Tuning an antibody against a Muldoonvirus DUF7320 protein

The starting design is an antibody Fv of 223 residues, modelled with its loops resting across the strands of a DUF7320 domain-containing protein from Muldoonvirus. Every structure and binding outcome here is computed, not measured.

Target sequence: MITDKSFTIEEFAQKSNQLIQEVVKRMNERNERVTIQVERTGFAQYDIIAQEQGFTYGVTISRQKDGRVTTNRFYGA

Starting design: VH: QVQLQESGPGLVAPSQSLSITCTVSGFSLTKYAVNWVRQPPGKGLEWLGMILVNGTASYNSALKSRLSISKDNSKSQVFLKMNSLHTDDTARYYCARVSYRKKEYWGQGTTLTVSS VL: DIVLTQSPASLSASVGETVTITCRASGNINNNVAWYQQKQGKSPQLLVYYASRLLDGVPSRFSGSGSGTQYSLKINSLQPEDFGSYYCQHREKKTYTFGGGTKLEIK

Predicted starting complex, target first:
């Protein structure tokens, strides 16, 4: 997902909180037991990390140089 | 210390079946998935599949009809079985504890030669 | 299924040179790409995950970049220990795919 709007750093702080809550909610709704961790991975970047049956996956939320906000899924085990 | 070690038959005839055992130590199969990867001589890496904590497995789609991955948690062993072997299955076979962002642990690999 | 095409297949370079290895995907892989190093006779080692993130302990002369279908691994100021083979890998859900590899040899 990528937003059309360019966010300031301050606006990103609020936007990222909203997105984190939405992602965590969707992860919990999967009906599977998961461990969820949120980490700041850069100045304007967060990882929401899930572990499920020894498999790691999640979502990266980033503010781009042009101020647009992206979310991308990642996978690892 | 985390270790994985593969053991297998070394030499097998075509059309026969392969069975390779990965013995792990320093971690529990009830907490970590394990992957299988092979590498033909002088060629690249090929992912074969993984087994999850709950004992279900995911496979390389091109090989799925011939592969079976299982484990025995109490023996700390993961098993790779491959049926209907071809000479093209000649390779070094690795088991590994793969990670998204942390140190990975790979066995040294075991060589399988498929030859008449 | 996603196919990864690495180039070049082999490459000769001298200590101190900078090299770039590329990985092209048959479709958008959204930064879900890792880079592995394999030295002769050794098991593969993870260097880069999520296109551009270095695993802890990997020297900063390594860098990953790219987006969409085009990804690269750059090695600045080659050291003797950097020679070997390099593989990109795509991860999607519970399925992994390796690229064909790039052999980096000393000139």
């Amino acid at each position: 997902m990528i937003t059309d709007k360019s966010f300031t750093i301050e606006e990103f702080a609020q936007k990222s909180n909203q997105l984190i809550q939405e992602v965590v909610k969707r992860m919990n709704e999967r009906n599977e037991r998961v461990t969820i961790q949120v980490e700041r991975t850069g100045f304007a970047q967060y990882d929401i990390i899930a572990q499920e049956q020894g498999f790691t996956y999640g979502v990266t939320i980033s503010r781009q140089k042009d101020g647009r906000v992206t979310t991308n899924r990642f996978y690892g085990a | 210390q985390v270790q994985l070690q593969e053991s297998g038959p070394g030499l097998v005839a075509p059309s026969q079946s392969l069975s390779i055992t990965c013995t792990v130590s320093g971690f529990s199969l009830t907490k970590y998935a394990v992957n299988w990867v092979r590498q033909p001589p002088g060629k690249g890496l090929e992912w074969l599949g993984m087994i999850l904590v709950n004992g279900t497995a995911s496979y390389n789609s091109a090989l799925k009809s011939r592969l079976s991955i299982s484990k025995d948690n109490s023996k700390s062993q993961v098993f790779l079985k491959m049926n209907s072997l071809h000479t093209d299955d000649t390779a070094r076979y690795y088991c590994a504890r793969v990670s998204y962002r942390k140190k990975e642990y790979w066995g040294q690999g075991t060589t399988l030669t498929v030859s008449s | 299924d996603i196919v990864l095409t690495q180039s070049p297949a082999s490459l000769s370079a001298s200590v101190g040179e900078t090299v770039t290895i590329t990985c092209r995907a048959s479709g958008n892989i959204n930064n879900n790409v890792a880079w592995y190093q394999q030295k002769q006779g050794k098991s593969p080692q993870l260097l880069v995950y999520y296109a551009s993130r270095l695993l802890d302990g990997v020297p900063s002369r390594f860098s990953g970049s790219g987006s969409g279908t085009q990804y690269s691994l750059k090695i600045n100021s080659l050291q003797p220990e950097d020679f070997g083979s390099y593989y990109c890998q795509h991860r999607e859900k519970k399925t992994y795919t390796f690229g064909g590899g790039t052999k980096l040899e000393i000139k």

The prefixes H: and L: mark the binder's heavy and light chains, and unprefixed residues belong to the target. Numbering runs sequentially along each chain, without an antibody scheme.

In heavy CDR3, H:Y100 lies against T56, F74 and G76, while H:R101 forms a salt bridge with E39. In light CDR2, L:Y50 covers T60 and F74, and L:R53 pairs with D47. Heavy CDR2 holds Q53 through backbone hydrogen bonds and joins light CDR3 around F55. Each round mutates the baseline, meaning the best design so far.

Round 1. Will L:Y50->Q and L:K93->G let the binder engage the target more strongly?

Result: Yes, more strongly in the prediction, and both join the baseline. Glutamine keeps the tyrosine's contact with F74 and adds a hydrogen bond to T60. Nearby, L:R53 also bonds to T60, and H:Y100 to D47. Glycine gives up most of the lysine's contact with Y75. The richer polar network may explain the gain, but this round cannot separate the two mutations.

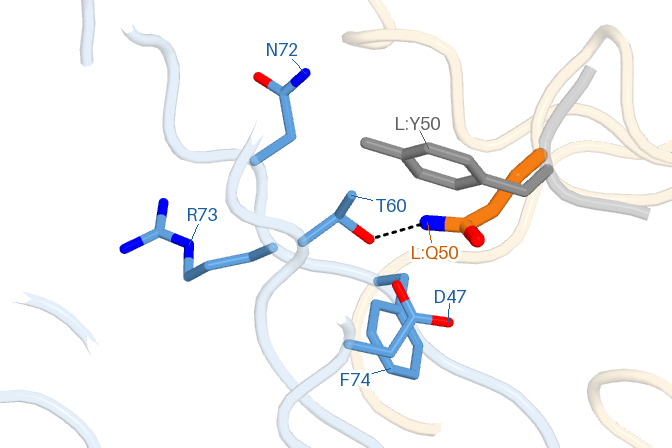
L:Y50->Q near D47, T60 and F74, with the old side chain gray, the new one orange and target residues blue. Dashes in these pictures mark polar contacts in a single prediction; the text goes by what most predictions agree on, which may be fewer bonds.

Round 2. What does H:Y32->H do to affinity for the target?

Result: It leaves predicted affinity about unchanged, and the baseline stays. This CDR1 tyrosine only grazes G54, and histidine makes no lasting contact, so there seems little to lose.

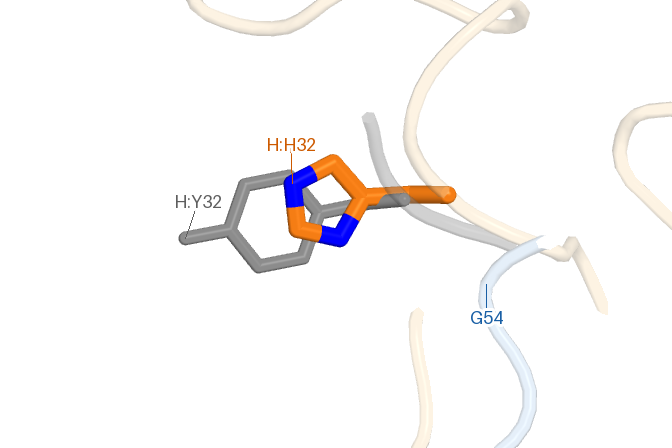
H:Y32->H beside the target's G54.

Round 3. Do H:Y100->I and L:N32->H push affinity up or down?

Result: Far down, by prediction, and neither is kept. In the baseline, H:Y100 bonds to D47 and leans on T56 and F74, while L:N32 in CDR1 bonds to the R73 backbone. The mutant cannot be placed reliably on the target. Losing those interactions is a plausible cause, though either mutation could be responsible.

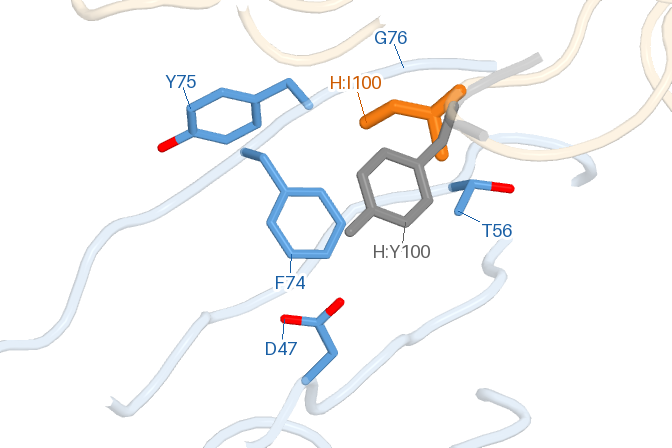
H:Y100->I among D47, T56 and F74.

Round 4. Does L:R53->Q reduce the binder's affinity?

Result: Yes, modelled affinity decreases, so arginine stays. It forms a salt bridge with D47 and hydrogen bonds with Q45 and T60, whereas the shorter, neutral glutamine holds none of them. H:R101 picks up a salt bridge to D47, apparently too little to compensate.

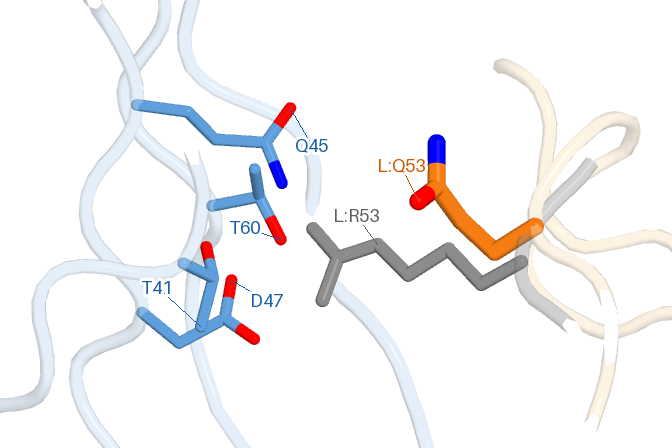
L:R53->Q with Q45, D47 and T60.

Round 5. If the baseline acquires H:A33->T, which way does binding move?

Result: Upward, the model predicts, and the mutation is carried forward. Alanine at this CDR1 position hardly reaches G54, while threonine fits against both G54 and F55. Its larger, branched side chain probably fills spare room at the interface.

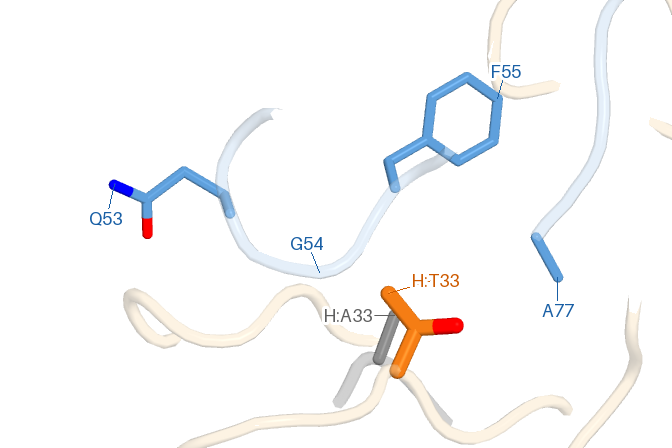
H:A33->T next to G54, F55 and A77.

Round 6. Will L:V33->L and L:Q50->Y make the binder hold on more strongly?

Result: No, much less strongly in the model, and both are dropped. Neither residue at L:33, in CDR1, makes steady target contact. The restored tyrosine trades the hydrogen bond to T60 for one to N72. Meanwhile H:T33 loses F55 and H:Y100 loses T56, suggesting a disturbance that spreads across the interface.

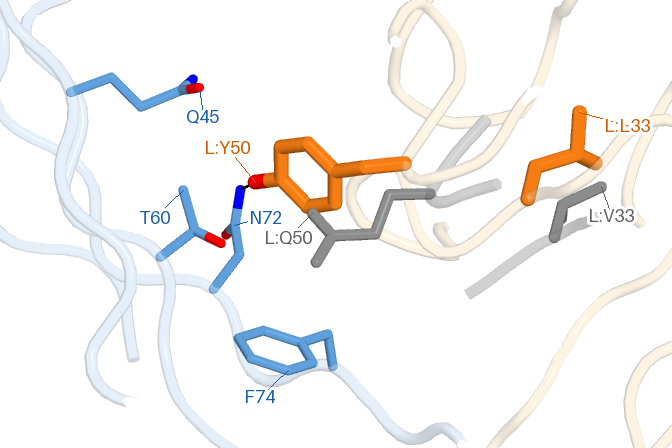
L:Q50->Y and L:V33->L, with T60, N72 and F74.

Round 7. What does L:Y96->F do to affinity?

Result: Computed affinity is about the same, and the baseline keeps tyrosine. Phenylalanine settles against F55, G76 and A77, which this CDR3 tyrosine only brushes. L:N32 loses a hydrogen bond to the Y75 backbone, perhaps offsetting the closer fit.

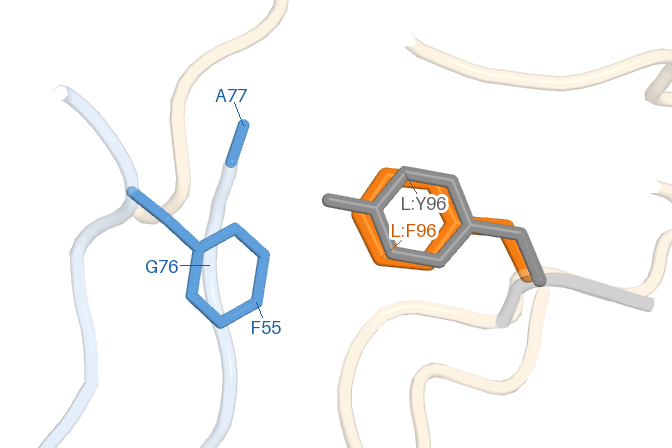
L:Y96->F beside F55, G76 and A77.

Round 8. Would you expect H:N54->T and L:K94->T to push affinity up or down?

Result: Sharply down in the prediction, so both are discarded. H:N54 in CDR2 touches Q53 and makes a backbone hydrogen bond to it, while L:K94 in CDR3 lies against F55. Threonine branches close to the backbone and lacks lysine's reach, so it might upset either site. The mutant has no dependable bound structure to show which.

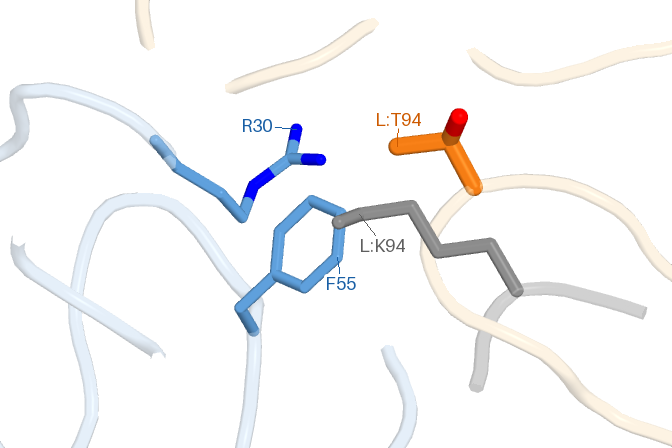
L:K94->T with the target's R30 and F55.

Round 9. Do H:Y32->Q and H:S99->M reduce affinity?

Result: No, predicted affinity increases, and both enter the baseline. Neither tyrosine nor glutamine at H:32 has a stable target contact, and methionine at H:99 in CDR3 merely skims A77, as serine does. These contacts do not explain the gain.

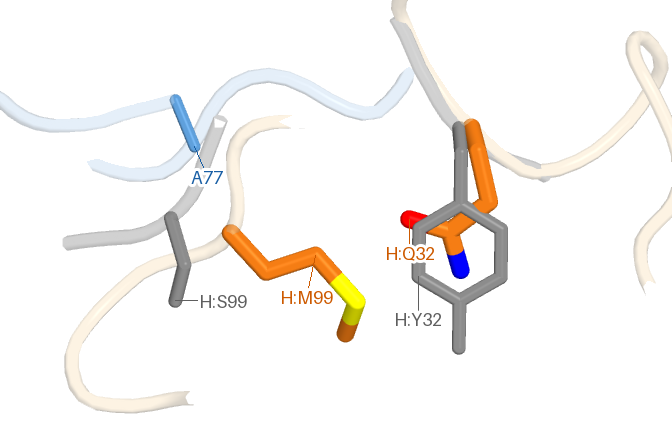
H:S99->M and H:Y32->Q, shown with A77.

Round 10. Suppose the baseline takes on H:T33->G and H:N54->K: where does binding go?

Result: Steeply downward, as modelled, and the baseline stands. By now H:T33 bonds to the A77 backbone as well as touching G54 and F55, and glycine loses all of this. Lysine still meets Q53, but the backbone hydrogen bonds from H:54 and H:V53 to that residue disappear. Neighboring footholds seem to weaken together.

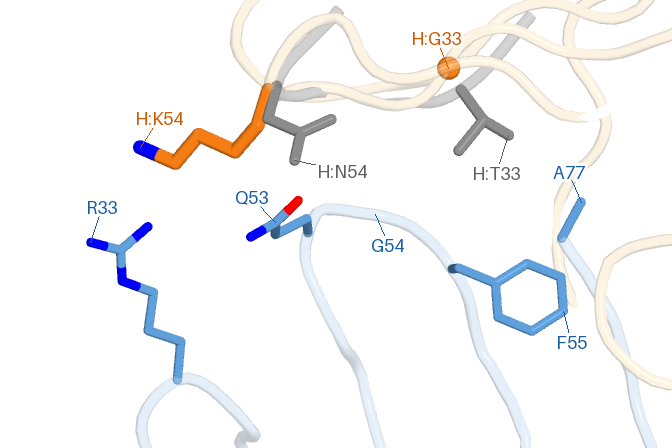
H:T33->G and H:N54->K around Q53, G54, F55 and A77.

Round 11. Will H:V98->T and H:Y100->F strengthen the binder's grip?

Result: No, it is predicted to weaken, and neither is adopted. Threonine replaces valine's packing against A77 with a hydrogen bond to its backbone. Phenylalanine retains T56 and F74, but loses I49 and has no hydroxyl to offer D47. That missing bond is a reasonable suspect, although the mutations are not tested apart and H:V53 also loses its bond to Q53.

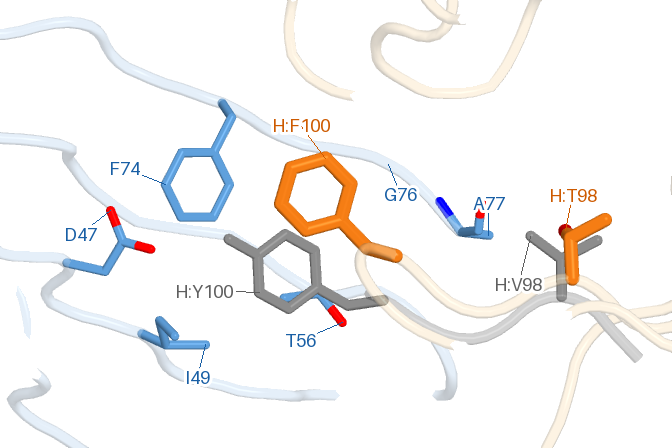
H:Y100->F and H:V98->T, with D47, I49, T56, F74 and A77.

Round 12. Do L:R91->Q and L:Y96->W send affinity up or down?

Result: A long way down, according to the model, so the baseline is unchanged. Glutamine preserves the arginine's contact with Y75 and adds G76. Tryptophan loses the tyrosine's hydrogen bond to the A77 backbone and finds no steady contact. Its larger ring may not fit, though removing a charge from light CDR3 could also matter.

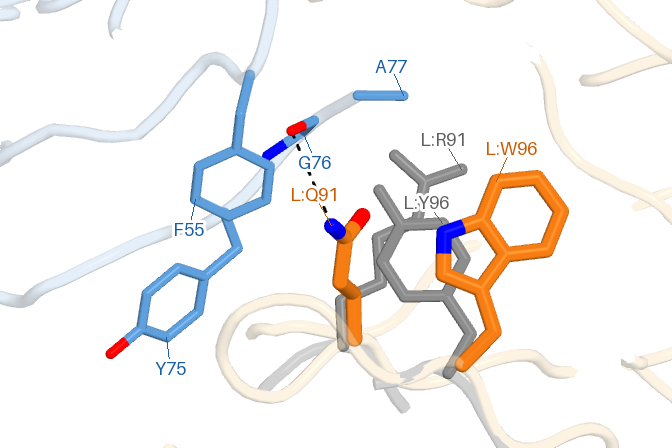
L:R91->Q and L:Y96->W near F55, Y75, G76 and A77.

Round 13. Does H:T33->G alone reduce affinity?

Result: Yes, computed affinity falls, and threonine stays. Glycine again gives up G54, F55 and A77. Since alanine also trails threonine, the site appears to reward a side chain that reaches them. The drop is smaller than in round 10, suggesting that H:N54->K adds harm there.

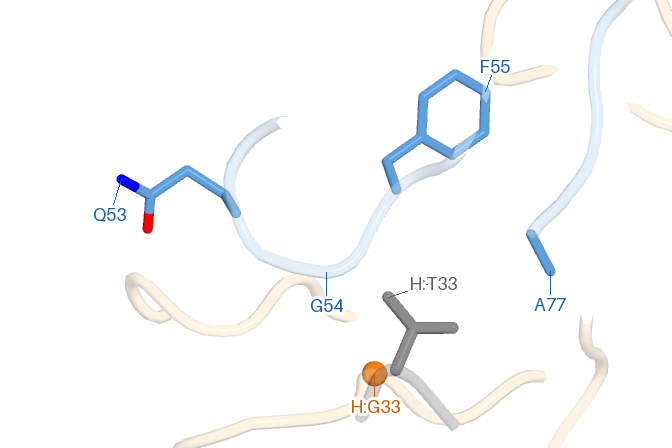
H:T33->G beside G54, F55 and A77.

Round 14. If the baseline acquires just L:Q50->Y, which way does binding move?

Result: Downward in the prediction, so glutamine remains. Tyrosine touches T60 and F74, but both L:50 and L:R53 lose their hydrogen bonds to T60. This isolates a benefit of glutamine, probably because its flexible amide suits the polar patch better than a bulky ring.

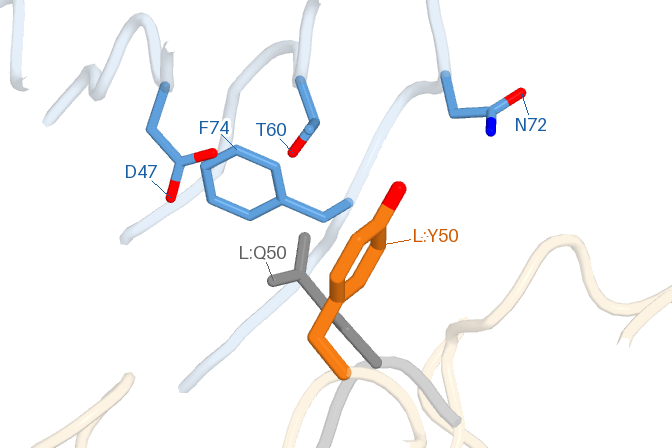
L:Q50->Y with D47, T60, N72 and F74.

Round 15. What do L:V33->L and L:Y96->F do to affinity?

Result: They leave modelled affinity roughly level and are not kept. L:33 remains out of steady contact, while phenylalanine exchanges the hydrogen bond to A77 for nonpolar contact with F55 and A77, apparently an even trade. Alongside round 7, this suggests that leucine is tolerated here.

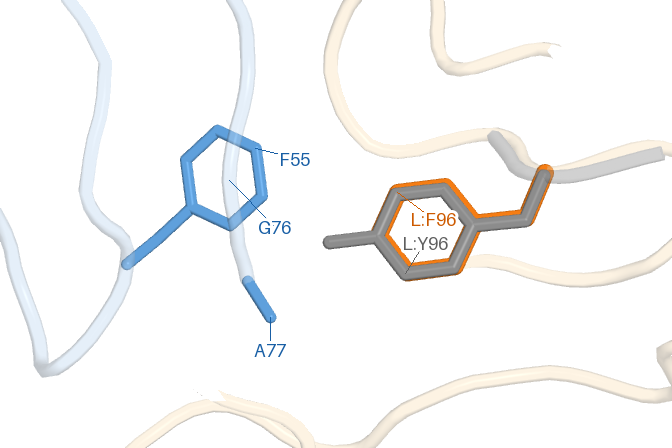
L:Y96->F shown with F55, G76 and A77.

The best design is the baseline from round 9, carrying L:Y50->Q, L:K93->G, H:A33->T, H:Y32->Q and H:S99->M. It is predicted to bind far better than the start, with a confidently modelled interface.

Final design: VH: QVQLQESGPGLVAPSQSLSITCTVSGFSLTKQTVNWVRQPPGKGLEWLGMILVNGTASYNSALKSRLSISKDNSKSQVFLKMNSLHTDDTARYYCARVMYRKKEYWGQGTTLTVSS VL: DIVLTQSPASLSASVGETVTITCRASGNINNNVAWYQQKQGKSPQLLVYQASRLLDGVPSRFSGSGSGTQYSLKINSLQPEDFGSYYCQHREGKTYTFGGGTKLEIK

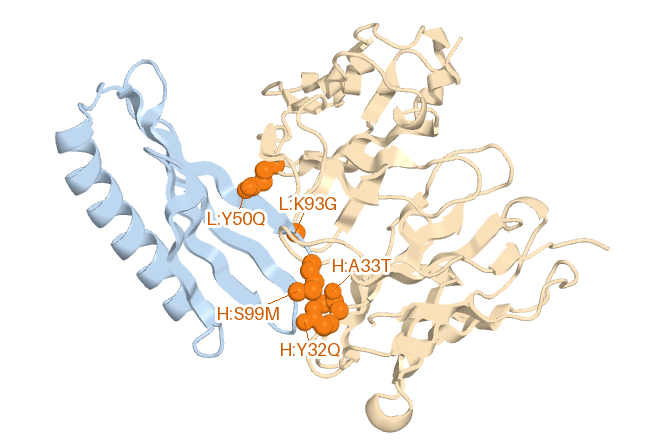
The whole final complex, with the target pale blue, the binder pale orange and side chains that differ from the start as orange spheres.

The predictions favor a binder that meets the target's polar strand residues with matching chemistry. That means glutamine at L:50 for T60, and a long, positive arginine at L:53 for Q45, D47 and T60, with H:R101 also pairing with E39 and D47. Tyrosine appears to suit H:100, offering a hydroxyl to D47 and a ring to I49, T56 and F74, though that evidence comes from paired mutations.

Around G54, F55 and A77, the predictions favor threonine at H:33 and accept tyrosine or phenylalanine at L:96. The backbone bonds from H:V53 and H:N54 to Q53 also look worth preserving. They disfavor shrinking H:33, restoring tyrosine at L:50 and replacing L:R53 with glutamine. Tryptophan at L:96 and the replacements tried at H:N54, L:N32, L:R91 and L:K94 also call for caution, since each belongs to a pair with a large predicted loss, even though its own share is unknown.